# Mutating a nanobody against hemerythrin-like protein PA1673

The starting design was a 114-residue nanobody set against a mostly helical surface of hemerythrin-like protein PA1673, from Rhodospirillales. All structures and outcomes here were computed, and none was confirmed by experiment.

Target sequence: MAIAWEETLKVGDIEIDADHKELIGLINDFEAKAKAPEGVDKHVIQVTLERLQLYAYDHFAREEYIQAVAKYDGLEENKRQHAALRKTLGDYIAKFNAGEYADLKVAAGEMSGFLNHWLMNHILETDLKMKGKMKVEQWR

Starting nanobody, numbered sequentially along the chain: DVQLQESGGGLVQAGGSLRLSCAASGSKLSLFIVGWWRQAPGKEREFVARIDSRGRTKLADSVKGRFTISIDSAENTLALQMNRLKPEDTAVYYCFAYRGDMYWGQGTQVTVSS

Structure prediction before any mutation:
Amino acid sequence: MAIAWEETLKVGDIEIDADHKELIGLINDFEAKAKAPEGVDKHVIQVTLERLQLYAYDHFAREEYIQAVAKYDGLEENKRQHAALRKTLGDYIAKFNAGEYADLKVAAGEMSGFLNHWLMNHILETDLKMKGKMKVEQWR
Amino acid sequence: DVQLQESGGGLVQAGGSLRLSCAASGSKLSLFIVGWWRQAPGKEREFVARIDSRGRTKLADSVKGRFTISIDSAENTLALQMNRLKPEDTAVYYCFAYRGDMYWGQGTQVTVSS
Repeated sequence: MAIAWEETLKVGDIEIDADHKELIGLINDFEAKAKAPEGVDKHVIQVTLERLQLYAYDHFAREEYIQAVAKYDGLEENKRQHAALRKTLGDYIAKFNAGEYADLKVAAGEMSGFLNHWLMNHILETDLKMKGKMKVEQWR
Repeated sequence: DVQLQESGGGLVQAGGSLRLSCAASGSKLSLFIVGWWRQAPGKEREFVARIDSRGRTKLADSVKGRFTISIDSAENTLALQMNRLKPEDTAVYYCFAYRGDMYWGQGTQVTVSS
């Protein structure tokens, strides 16, 4: 099920909110490709995952920098969660690229479900805690 | 760890140009979020520009269209090209690098005369 961007997901920083909107779009795009009725293409999945991975890692670094400049007291917990996601996503992509799956469509569907659940929970339960604690653009 | 050293500051007339450089040692700048902050007399430090490890840039609204930030990976230096300078750009300019911790240079003075 595609994730809709909504104003209630905003944490109040223009740059972070734009990143979150882009990440949701990339996850929705991946889900569409993993559930394509014409069949799942391994190369398309690989390119899509690589794009998502690069953007996610870039977003993590940017969010951490913004939090560091703002002296946000949740920075270290956020770094820990980012590191955990980076490891899990990296491991999934490595296994997928190596063909370590019984069925391509099942593997893509599992990764889609993981990305949807894990990343969105991170936004909803961790990043939204920044709301009201980070003034827009004033501390960069 | 990274060590940062700014250069290129000086006195320039309004409307003029200046190019700041920040030499880095100890680590490659391409691994960091890098940029510039400035501090005018009696004011707090304010953001000027940054570039991330993917080459994406952000500039403060007050300098957009006038300043350009870039990295020379071969020389491991960060540059700030400042055009159409105004008296309100007068400040000490600090180079910074961030990767888990924040690192600062010692600053270079830019003075824009009217």

The nanobody's Ile33 in CDR1, Arg50 in CDR2, and Phe96, Tyr98 and Met102 in CDR3 gathered around target Tyr65. CDR2 formed salt bridges with target Glu15, Asp58 and Arg62, while framework residues Trp37 and Phe47 lay against the target's terminal loop.

Each design was compared with the reference, the best design up to that point. Mutated positions always belong to the nanobody.

## Tryptophan in place of Phe96, leucine in place of Tyr98

The predicted result of these CDR3 mutations was a loss of binding. Both original rings had rested on target Tyr65, and Tyr98 also met Glu64 and Ala68. The variant could not be placed reliably, and neither mutation could be blamed alone.

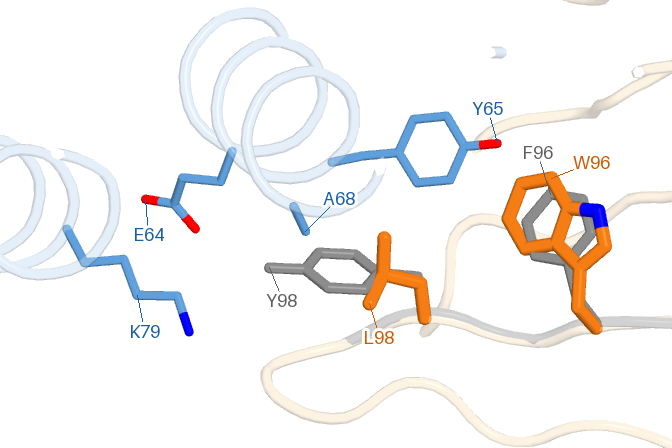
Trp96 and Leu98 overlaid on the earlier pose near target Glu64, Tyr65 and Ala68, with old side chains gray, new ones orange and target residues blue. Throughout, dashed lines are the polar contacts of just the one model drawn; the text counts only contacts that most of the models share.

## Tyrosine in place of Arg50

This design would be expected to bind far more weakly than the reference. Arg50 had paired with target Glu15 and leaned on Tyr65. No dependable pose emerged, but a neutral tyrosine cannot form that salt bridge, which may explain the drop.

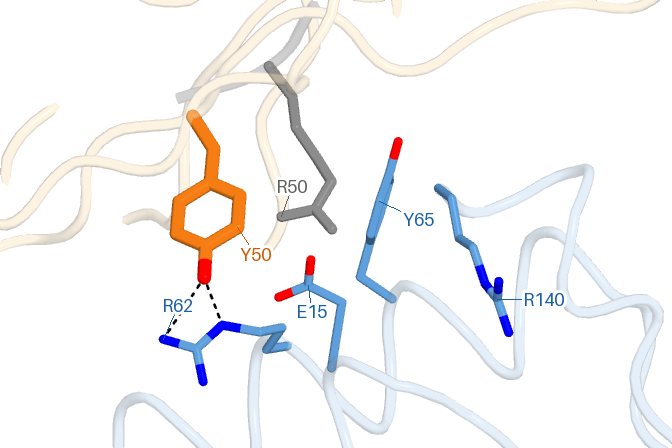
Tyrosine in place of Arg50, with target Glu15, Arg62, Tyr65 and Arg140.

## Arginine in place of Tyr98

Predicted binding went sharply downward. The ring had covered target Glu64, Tyr65 and Ala68, and arginine's position was uncertain. A flexible, charged chain was presumably a poor substitute, even with a glutamate nearby.

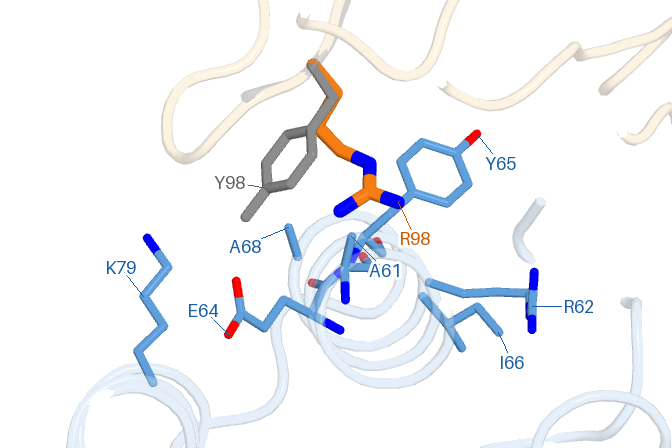
Arg98 overlaid on the earlier pose near target Glu64, Tyr65 and Ala68.

## Lysine in place of Ile33, leucine in place of Arg56

Per the model, this pair probably lowered affinity greatly. Ile33 had nestled against target Ala61 and Tyr65, and Arg56 in CDR2 had bridged to Asp58. With no trustworthy pose, either burying a charge or losing the bridge was a plausible cause.

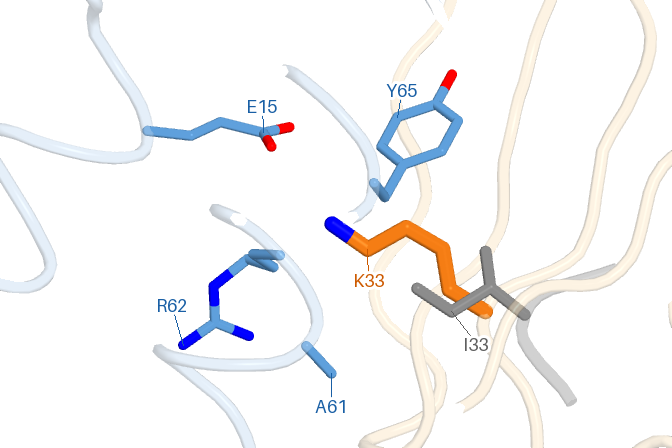
Lysine in place of Ile33, with target Ala61, Arg62 and Tyr65.

## Histidine in place of Ile33, lysine in place of Arg54

The computed outcome was a loss of binding. Histidine brought polarity to the greasy contact with target Ala61 and Tyr65, while lysine kept the charge of Arg54, which had lain against target Asp58. The pose was unresolved, as was each mutation's share.

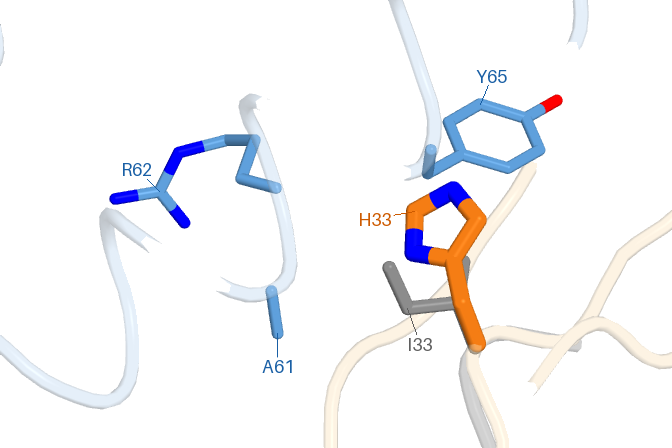
His33 overlaid on the earlier pose near target Ala61, Arg62 and Tyr65.

## Tyrosine in place of Arg54, glycine in place of Phe96

One would expect this variant to bind more weakly. Arg54 had touched target Asp58, and Phe96 target Tyr65. Removing the phenylalanine ring may have left a cavity, though the uncertain pose and the second mutation left that untested.

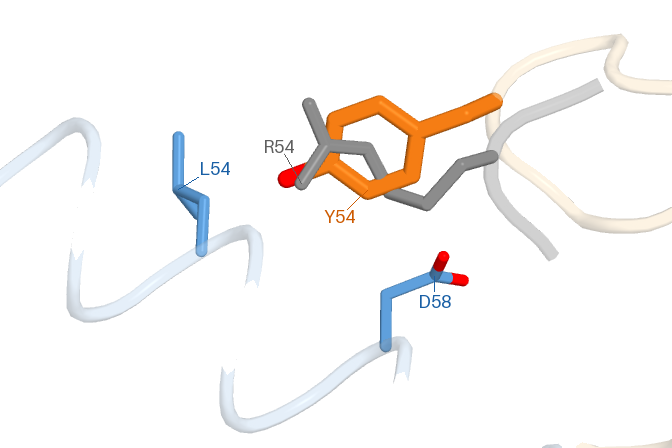
Tyr54 overlaid on the earlier pose near target Leu54 and Asp58.

## Aspartate in place of Tyr98, isoleucine in place of Gly100

Modelled binding fell steeply, and no convincing pose was found. Aspartate swapped a packing ring for a negative charge near target Glu64. Isoleucine might also have strained CDR3 where the Gly100 backbone had hydrogen-bonded to target Lys79.

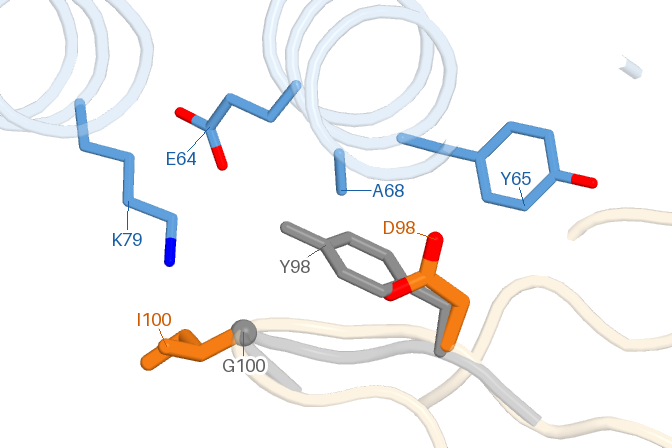
Asp98 and Ile100 overlaid on the earlier pose near target Glu64, Tyr65 and Lys79.

## Glycine in place of Lys58

The model suggested that this mutation lowered affinity. Lys58, in CDR2, had paired with target Glu15 while sitting near the like-charged Arg140. The new pose was unreliable, so the cost could have come from lost charge, lost bulk or a looser backbone.

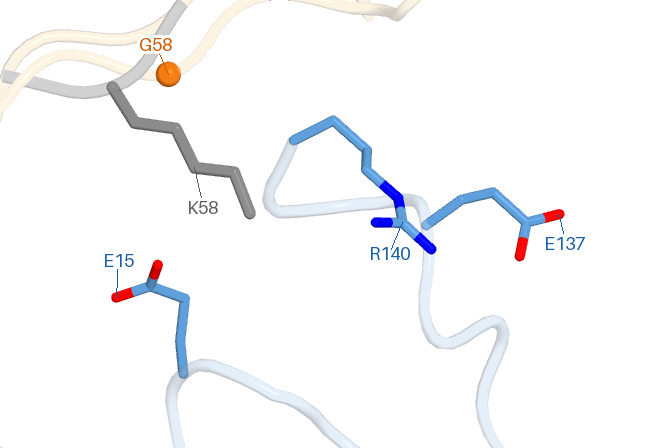
Glycine in place of Lys58, with target Glu15, Glu137 and Arg140.

## Glycine in place of Arg50, tyrosine in place of Phe96

The predicted result was a large loss, again without a credible pose. Glycine removed the side chain that had reached target Glu15 and Tyr65, while tyrosine added a hydroxyl beside Tyr65. The earlier single mutation of Arg50 made glycine the likelier cause.

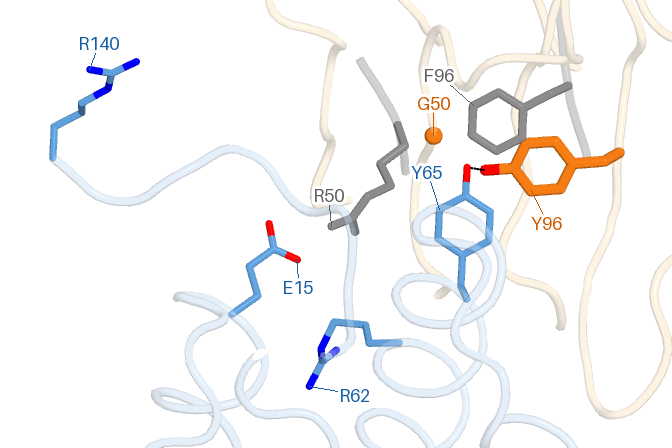
Gly50 and Tyr96, with target Glu15, Tyr65 and Arg140.

## Phenylalanine in place of both Tyr98 and Met102

This design would be expected to bind far more tightly, and it became the reference. Phe98 kept the contacts with target Glu64, Tyr65 and Ala68, so the hydroxyl seemed dispensable. Met102 had met Tyr65, and Phe102 reached target Val69 as well, although the nanobody's Trp37 left target Arg140. Fuller coverage of this hydrophobic helix face probably helped, but the two mutations shared the credit.

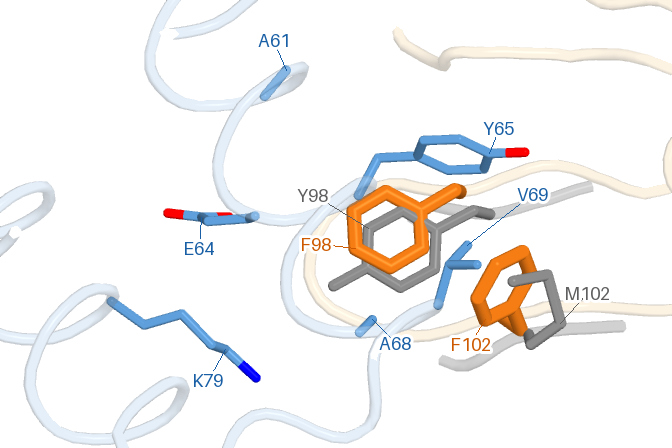
Phe98 and Phe102, with target Glu64, Tyr65, Ala68 and Val69.

## Leucine in place of Arg54

Predicted binding moved upward, and leucine joined both phenylalanines in the reference. By this stage Arg54 had a salt bridge to target Asp58. Leucine gave that up but still lay against Asp58, and it reached the target's own Leu54 and Tyr55. The nanobody's Asp52 also settled against Asp58, and its Ser53 backbone hydrogen-bonded there. Snug nonpolar contact apparently outweighed the ion pair.

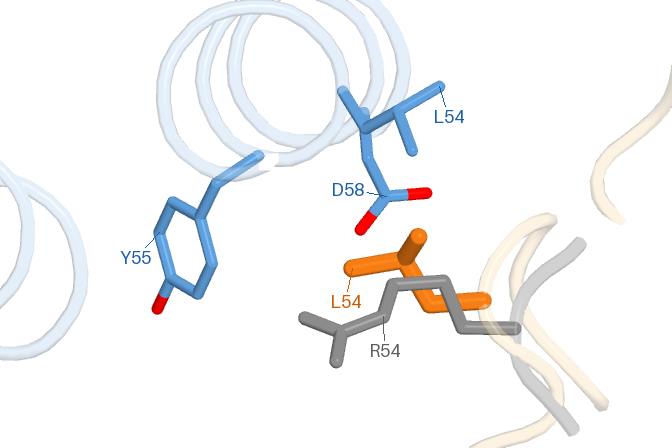
Leucine in place of Arg54, with target Leu54, Tyr55 and Asp58.

## Valine in place of Arg50, glutamine in place of Gly100

According to the model, affinity probably dropped substantially. Val50 lost the bridge to target Glu15 and only grazed Tyr65, whereas Gln100 kept the backbone bond to target Lys79. The nanobody's Trp37 lost a hydrogen bond to Tyr65, and its Asp52 and Ser53 lost their new contacts with target Asp58. Suspicion fell mainly on position 50.

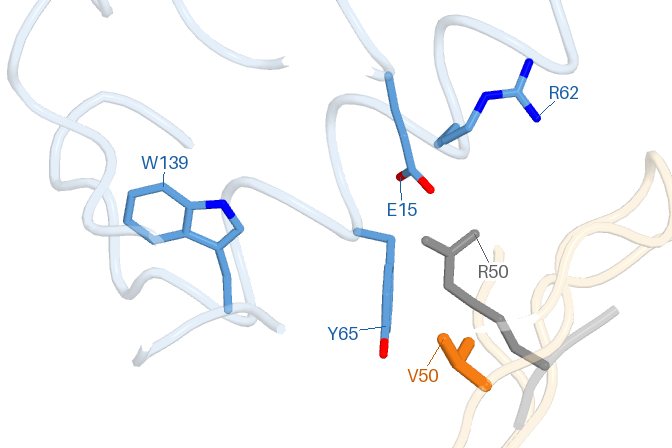
Valine in place of Arg50, with target Glu15, Arg62 and Tyr65.

## Methionine in place of Phe98

The computed outcome was a large loss of binding. Methionine still met target Glu64 and Tyr65 but missed Ala68, and the nanobody's Phe102 slipped off target Val69. A new backbone bond from Gly100 to target Glu64 did not compensate. Hydrophobicity alone seemed insufficient without a flat ring.

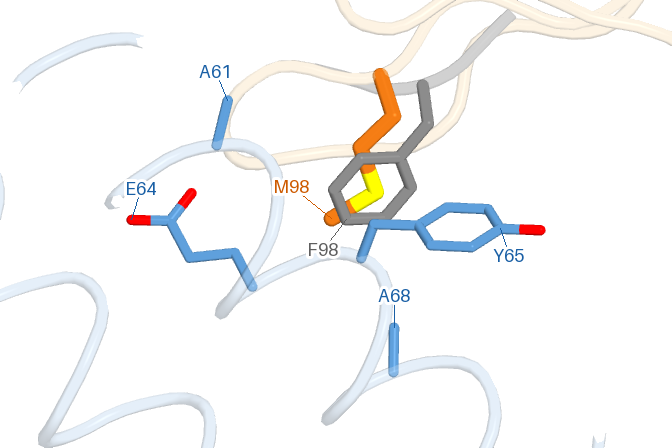
Methionine in place of Phe98, with target Glu64, Tyr65 and Ala68.

## Leucine in place of Ser53, threonine in place of Lys58

One would expect this CDR2 variant to bind more tightly, and both mutations were carried forward. Leu53 gave up serine's side-chain hydrogen bond to target Asp58, kept the backbone one and gained contact with Ala61. Lys58 had by now only brushed target Glu15 and Trp139, whereas Thr58 sat against Trp139.

The nanobody's Arg56 switched from target Asp58 to Asp19, its Leu54 left target Tyr55, and some like charges drew closer. The added packing probably outweighed these costs, though neither mutation was tested alone.

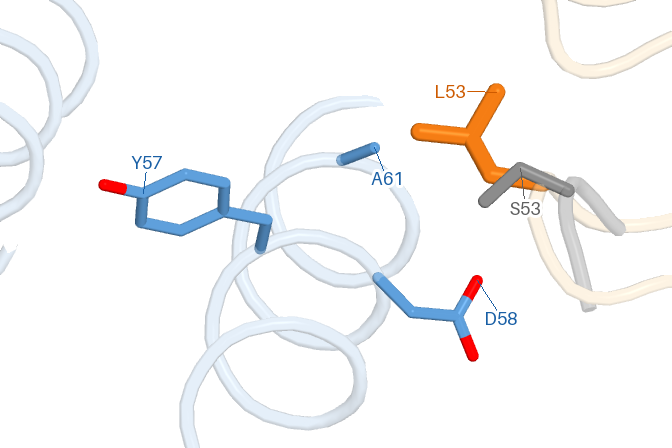
Leucine in place of Ser53, with target Tyr57, Asp58 and Ala61.

## Arginine in place of Phe98

Modelled binding went far downward, and the variant had no reliable placement. As before, arginine removed the ring spanning target Glu64, Tyr65 and Ala68, and the improvements elsewhere did not make up for it.

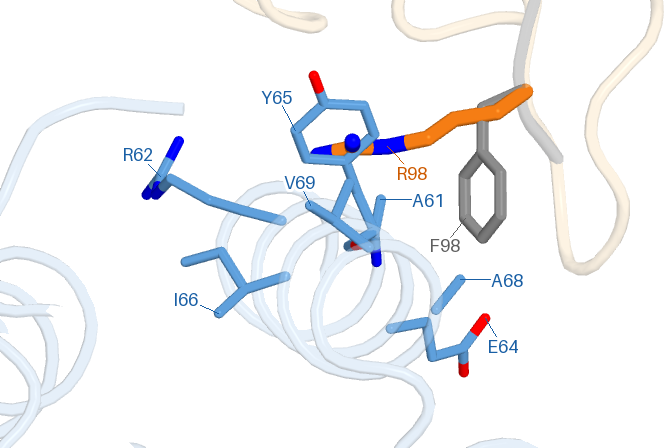
Arg98 overlaid on the earlier pose near target Glu64, Tyr65 and Ala68.

## Proline in place of Phe98

Per the model, proline probably lowered affinity greatly. The pose was uncertain, but its small ring would hardly span target Glu64, Tyr65 and Ala68, and it might also distort the CDR3 backbone.

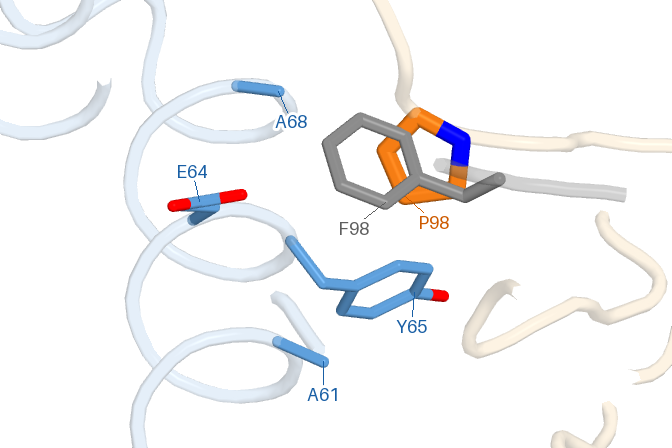
Proline in place of Phe98, with target Glu64, Tyr65 and Ala68.

## Tyrosine in place of both Asp52 and Gly100

The predicted result was a large loss. Asp52, in CDR2, had bridged to target Arg62 despite lying near the acidic Glu15 and Asp58. Tyr52 touched Arg62 and hydrogen-bonded to Glu15 but could not form the bridge, while Tyr100 kept the backbone bond to target Lys79. The nanobody's Asp101 gained a salt bridge to Lys79, and its Trp37 lost the hydrogen bond to target Tyr65. With such mixed changes, the contacts did not settle the cause.

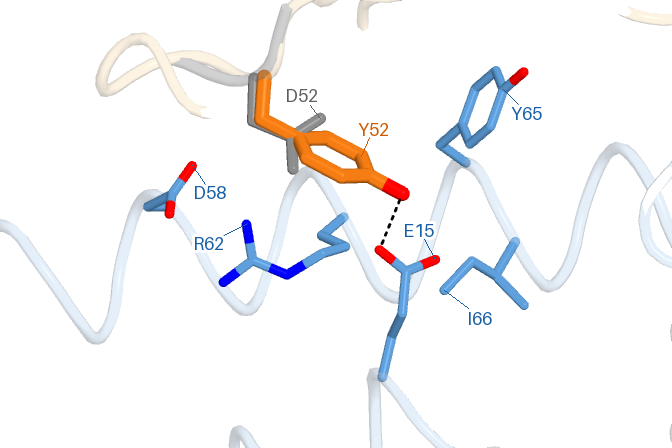
Tyrosine in place of Asp52, with target Glu15, Asp58 and Arg62.

## What this target wants from a binder

The best design carried Leu53, Leu54, Thr58, Phe98 and Phe102. It had a confidently modelled interface and was predicted to bind far better than the start.

Final nanobody: DVQLQESGGGLVQAGGSLRLSCAASGSKLSLFIVGWWRQAPGKEREFVARIDLLGRTTLADSVKGRFTISIDSAENTLALQMNRLKPEDTAVYYCFAFRGDFYWGQGTQVTVSS

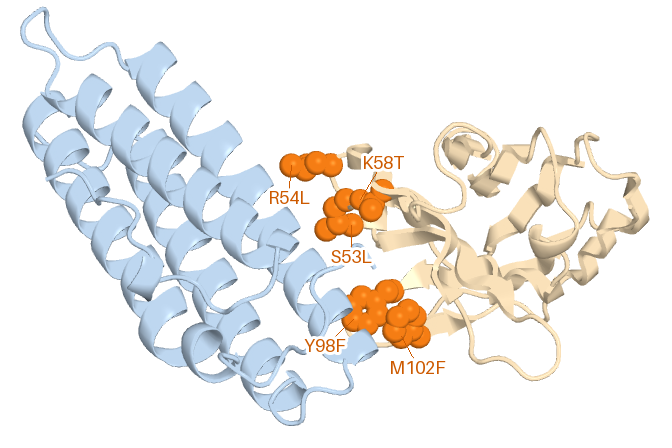
The final complex, with the target pale blue, the nanobody pale orange and the mutated side chains as orange spheres.

The predictions favored a hydrophobic, largely aromatic cluster over target Tyr65, Ala68 and Val69. The nanobody supplied it with an aromatic ring at position 98 and phenylalanines at 96 and 102, supported by Ile33 and Trp37. At the edges, they favored leucines at 53 and 54, over target Leu54, Asp58 and Ala61, and threonine at 58 against target Trp139.

They also favored keeping Arg50 paired with target Glu15. The bridge from Asp52 to target Arg62 and the backbone bond from Gly100 to target Lys79 looked worth preserving, though neither position was mutated alone.

The clearest things to avoid were a nonaromatic residue at 98 and the removal of Arg50. Glycine at 58 was also disfavored, as were polar residues at 33 and replacements for Phe96, although those last two were tested only alongside other mutations.